Changing a minibinder one residue at a time

The target was the B5 domain of the phenylalanine--tRNA ligase beta subunit from Porphyromonas gingivalis.

Target sequence: LKPHLISLSFEKVNSVIGRTIEPEMVRSILNSLEIRISKEEDGVMTLEVPRYRTDVTRDVDVIEEIMRIYGYNQVEL

Starting binder sequence: NQALLDQAEIEMVSLLTEIVTYEMILEALGPGGPKSAVRHYQRELRETEQAHGRTKRRVRRLAAIVAAEAQ

Computed backbone of the complex, before any changes:
Amino acid sequence: LKPHLISLSFEKVNSVIGRTIEPEMVRSILNSLEIRISKEEDGVMTLEVPRYRTDVTRDVDVIEEIMRIYGYNQVEL
Amino acid sequence: NQALLDQAEIEMVSLLTEIVTYEMILEALGPGGPKSAVRHYQRELRETEQAHGRTKRRVRRLAAIVAAEAQ
């Protein structure tokens, strides 16, 4: 049984979302999604995405999940 | 093709930001909010979701093209 491995840089998260998000915030959001960071090197994360998340297969899919949680966290409704 | 993919990815996430915004506005208005406002944001949400879906499919196509072009 193997998770999906996705490489995602903090730089791409910031550039695609259009704002700088604290790395610790990014890590916290990924943890809440059950996405494990198995390695961080040179600002690039290697992510282990649970196999049941068949809709998360590319780095931009992870970025969308980050954006969704980040957006809701900025406005607690 | 990489430039096109980068642009499409940015557009896709921007549309998601709009979706989240409209969803939060509708939640704040509630089901009993002014009917014209509720209908306005419901329409905006539907249209933005449709645009997001189109852009997401475009991102997937461009990503496949870029991956195939990698040496």

Every structure and every effect on binding described here was a computer prediction, not a measurement.

The first candidate changed E to A at position 9, in the binder's first helix. E9 had formed a salt bridge with the target's K12 and rested against its V60, close to the like-charged D59. What the change did, in the prediction, was reduce binding sharply. The binder could no longer be placed on the target with confidence, so there were no new contacts to inspect. The salt bridge and packing probably outweighed any repulsion from D59, and the starting sequence remained the working design.

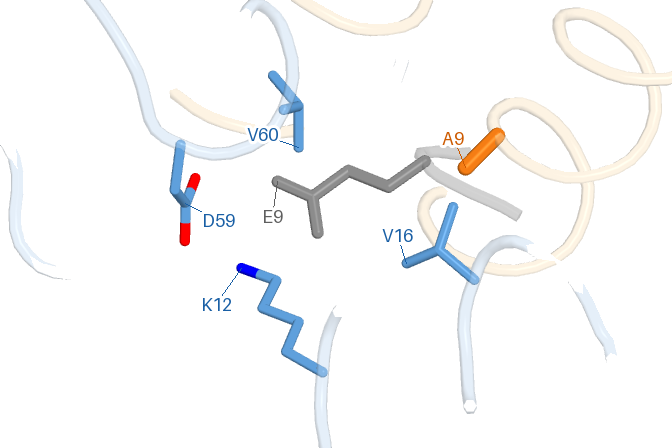
E to A at position 9, with the old side chain in gray, the new one in orange and target residues K12, V16, D59 and V60 in blue. Here and below, any dashes link polar atoms that lie close in one sampled model; the discussion ignores those that don't recur across predictions.

Next came H to Y at position 52, in the second helix, where the histidine had hydrogen-bonded to the target's E64. Binding was expected to be far weaker than the working design's. No reliable bound arrangement emerged. The larger tyrosine ring may have been unable to fit while keeping that hydrogen bond, and H52 stayed.

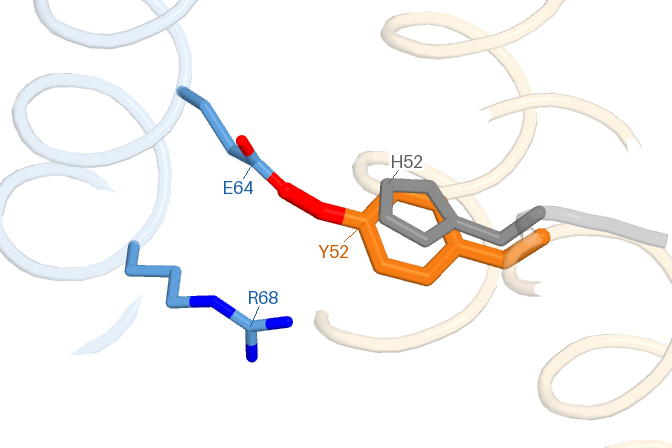
H to Y at position 52, with target residues E64 and R68.

Farther along that helix, the binder was altered by A to D at position 63, where the alanine had lain against the target's R58. Its predicted grip was thereby loosened. D63 formed a salt bridge with R58, and the binder's R60 also came against that arginine. Exposed charges give up favorable contact with water when they pair, so the bridge may have cost more than it returned. The change was dropped.

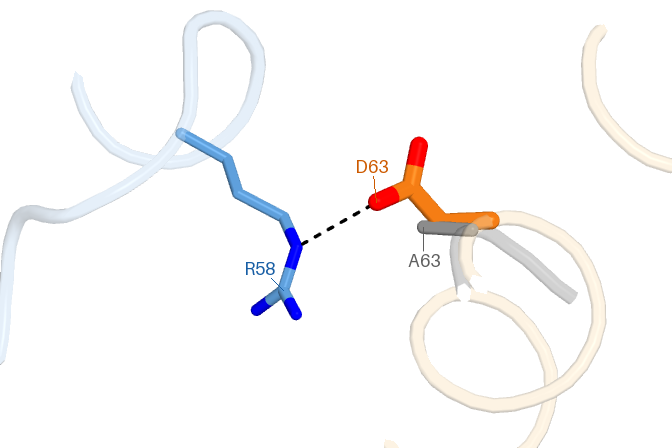
A to D at position 63, with target residue R58.

Another candidate changed A to E at position 63, putting a longer acid where alanine had touched the target's R58. Its modelled binding fell short of the working design's. E63 lay along R58 and formed a salt bridge with it, but also approached the target's negative D59. The binder's K56 gained a salt bridge to target D61, and its R60 touched R58. Since neither acid helped, a small, uncharged residue seemed to suit this spot, and A63 was retained.

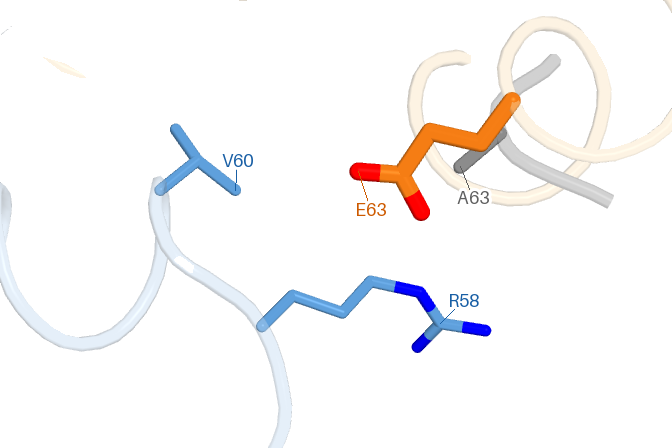
A to E at position 63, with target residues R58 and V60.

Back in the first helix came M to K at position 24, where the methionine had nestled against the target's Y72, V75 and L77. In a word, predicted binding was better. K24 kept those contacts and added hydrogen bonds to the backbone of Y72 and V75, while the binder's E27 replaced its E23 as a hydrogen-bond partner of Y72. Lysine probably suited the site because its carbon chain could pack like methionine while its amino group reached backbone oxygens. This candidate became the working design.

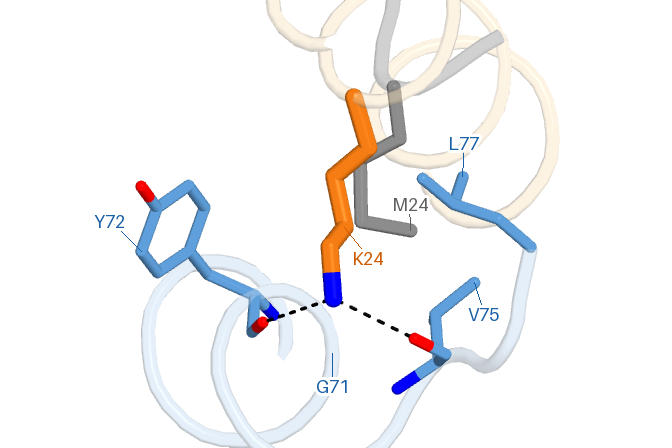
M to K at position 24, with target residues G71, Y72, V75 and L77.

One helical turn away, T to R at position 21 replaced a threonine that had only grazed the target's V75. The computed effect was to reduce binding. R21 made a hydrogen bond to the backbone of the target's E76, but tethering a long, flexible side chain to a loop may have cost more than the bond was worth. T21 was kept.

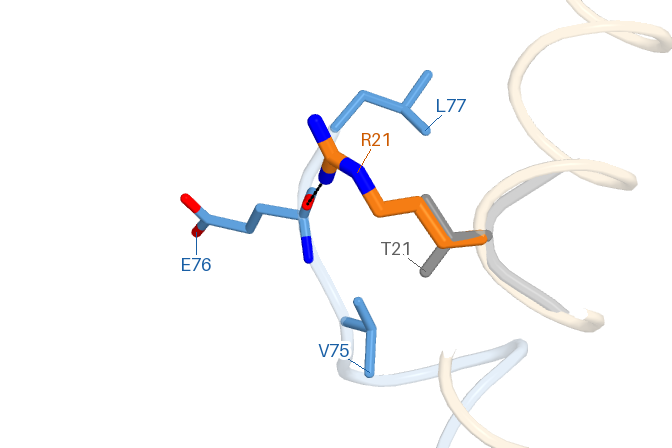
T to R at position 21, with target residues V75, E76 and L77.

The next candidate changed I to R at position 10, in the first helix, where isoleucine had brushed the target's S15 and V16. It was expected to bind more weakly than the working design. R10 touched the same residues just as lightly. Elsewhere, binder K56 gained a salt bridge to target D61, binder R60 neared the like-charged target R58, and binder V20 lost contact with target G71. Those distant shifts may have mattered, since the local contacts offered no explanation. The change was set aside.

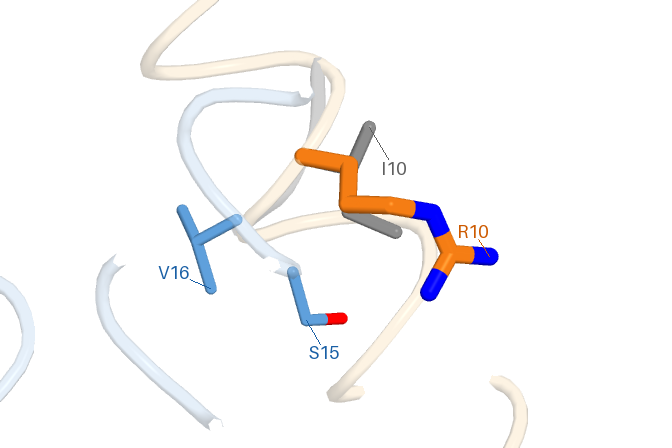
I to R at position 10, with target residues S15 and V16.

The binder was then altered by T to M at position 17, midway along the first helix, where threonine had leaned on the target's M67. Its modelled hold on the target tightened. M17 kept that contact and extended to the target's G71. Glycine has no side chain and leaves a shallow hollow on a helix, which the longer, nonpolar methionine plausibly covered. M17 joined K24 in the working design.

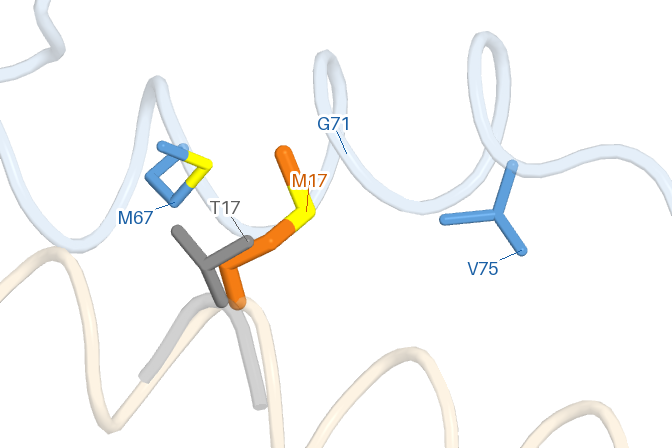
T to M at position 17, with target residues M67, G71 and V75.

Near the start of the first helix, D to E at position 6 lengthened a side chain that had no lasting contact with the target. This candidate's predicted binding roughly matched the working design's. E6 found no partner either, and a new salt bridge between the binder's E9 and the target's R58 brought no evident benefit. D6 remained.

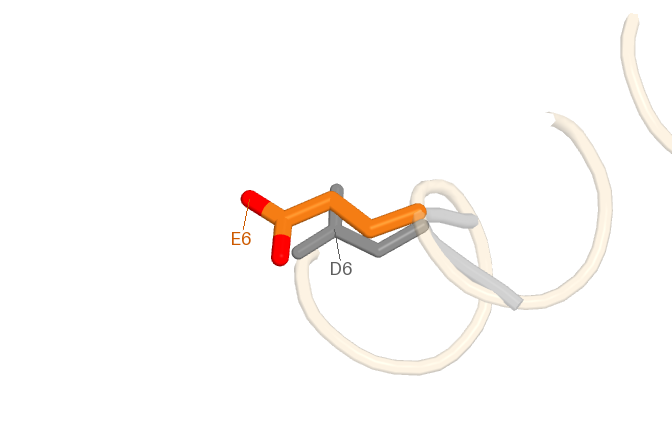
D to E at position 6, with no target residue near enough to draw.

In the second helix, K to R at position 35 exchanged one positive residue for another where the lysine had not consistently touched the target. The predicted effect, in a word, was neutral. R35 also stayed clear of the target, which probably explained the result, although the binder's K24 stopped packing against target Y72. The change was not carried forward.

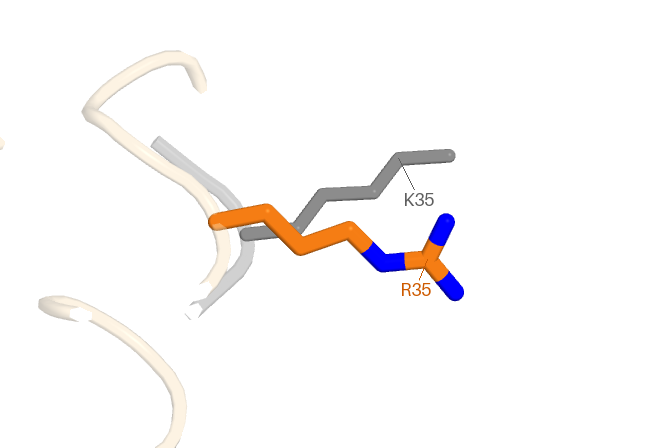
K to R at position 35, with no target residue close enough to show.

Then came V to L at position 20, in the first helix, where the working design's valine sat against the target's Y72. What this did was lower the predicted affinity. L20 met the target's M67 instead, and binder I25 reached target L77. However, binder M17 lost its contact with target G71, and binder K24 its packing against target Y72 and V75. The extra bulk appeared to unseat useful neighbors, so V20 stayed.

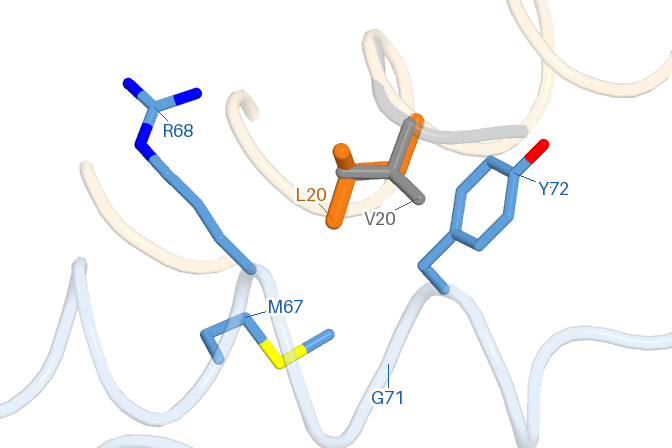
V to L at position 20, with target residues M67, R68, G71 and Y72.

Another candidate changed H to K at position 52, replacing the histidine that hydrogen-bonded to the target's E64. Binding was expected to be weaker than the working design's. K52 formed a salt bridge with E64 but brought its charge near the target's positive R68. Together with the tyrosine result, this suggested that the site preferred a compact, largely uncharged hydrogen-bond partner. H52 was again retained.

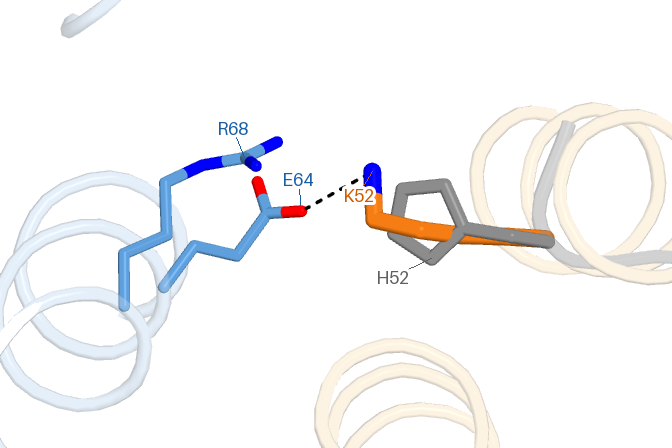
H to K at position 52, with target residues E64 and R68.

The binder was next altered by V to F at position 20, putting an aromatic ring where valine had met the target's Y72. Its computed grip was greatly loosened, and no dependable placement on the target was found. With leucine unfavorable and phenylalanine much more so, the likely explanation was limited room at this position. The valine was kept.

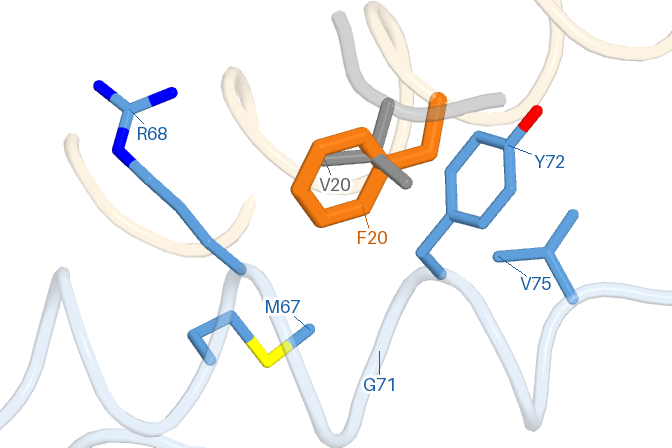
V to F at position 20, with target residues M67, R68, G71, Y72 and V75.

K to M at position 24 restored the starting residue, now alongside M17. The lysine had touched the target's Y72, V75 and L77 and hydrogen-bonded to the backbone of Y72 and V75. In predicted binding, this candidate trailed the working design by a wide margin. M24 still touched Y72 and V75 but lacked the hydrogen bonds and the L77 contact. Binder L16 and M17 lost contact with target R68 and G71, respectively, and the hydrogen bond to Y72 passed from binder E27 back to E23. This supported the idea that lysine anchored this end of the helix, and K24 stayed.

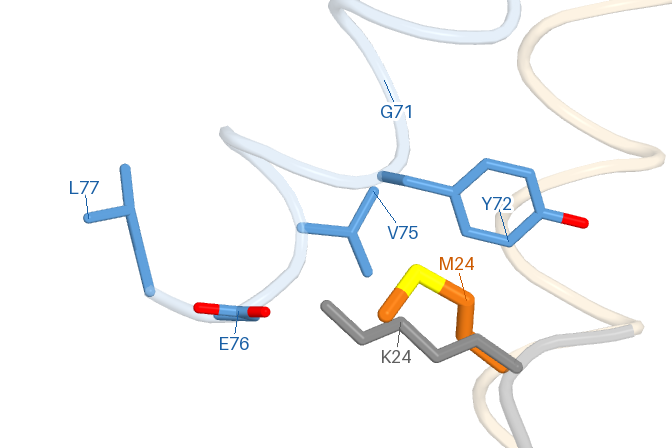
K to M at position 24, with target residues G71, Y72, V75, E76 and L77.

I to R at position 10 was also tried with M17 present, again replacing an isoleucine that skimmed the target's S15 and V16. Put in a word, the prediction was better. This time R10 settled against V16, as did the binder's E9, perhaps giving that nonpolar residue fuller cover. Only position 17 distinguished this candidate from the earlier R10 one, so M17 may have seated the helix in a way that let arginine's carbon chain make contact. The change was kept.

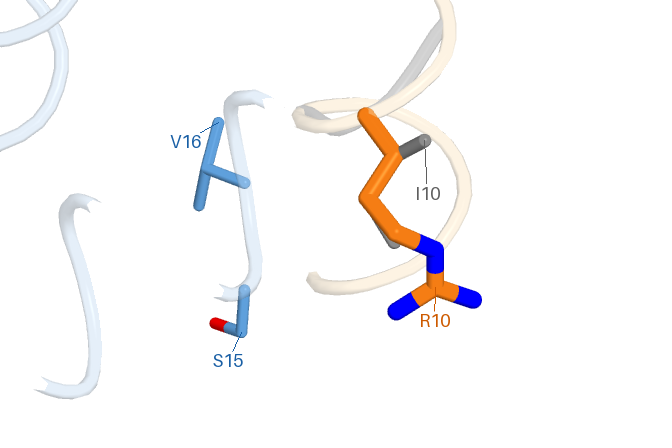
I to R at position 10 in the binder carrying M17, with target residues S15 and V16.

The best design overall combined I to R at position 10, T to M at position 17 and M to K at position 24. It was predicted to bind far better than the starting design, and its interface was modelled with confidence.

Final binder sequence: NQALLDQAEREMVSLLMEIVTYEKILEALGPGGPKSAVRHYQRELRETEQAHGRTKRRVRRLAAIVAAEAQ

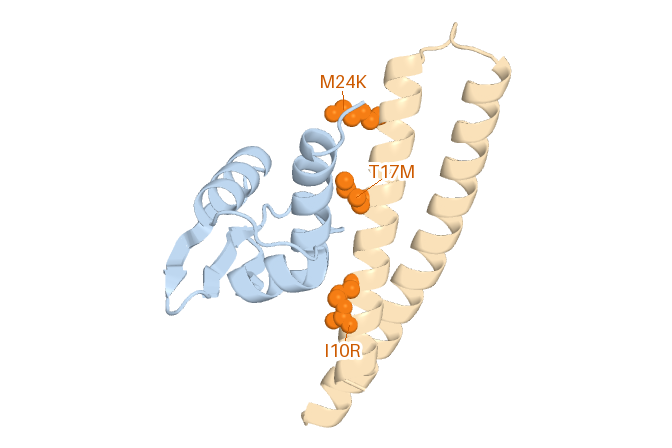
The final complex, with the target in pale blue, the binder in pale orange and the side chains that differ from the start as orange spheres.

The predictions favored a binder whose first helix laid a nonpolar strip, made of M12, V13, L16, M17 and V20, across the target surface around V16, I17, V60, M67, G71 and Y72. Within that strip, position 17 did better with a long, flexible methionine and position 20 with a compact valine. Charged residues flanked it: an acid at position 9 for the target's K12, and a lysine at position 24 that could both pack and hydrogen-bond to the backbone of target Y72 and V75. Arginine at position 10 helped only once M17 was present. On the second helix, H52 and K56 engaged the target's E64.

The predictions disfavored alanine at position 9, larger residues at 20, arginine at 21, a return to methionine at 24, tyrosine or lysine at 52, and acids at 63. Conservative changes away from the interface, at positions 6 and 35, made little difference. A new salt bridge or hydrogen bond was not enough by itself, and the changes that improved predicted binding all preserved or extended the residue's packing against the target.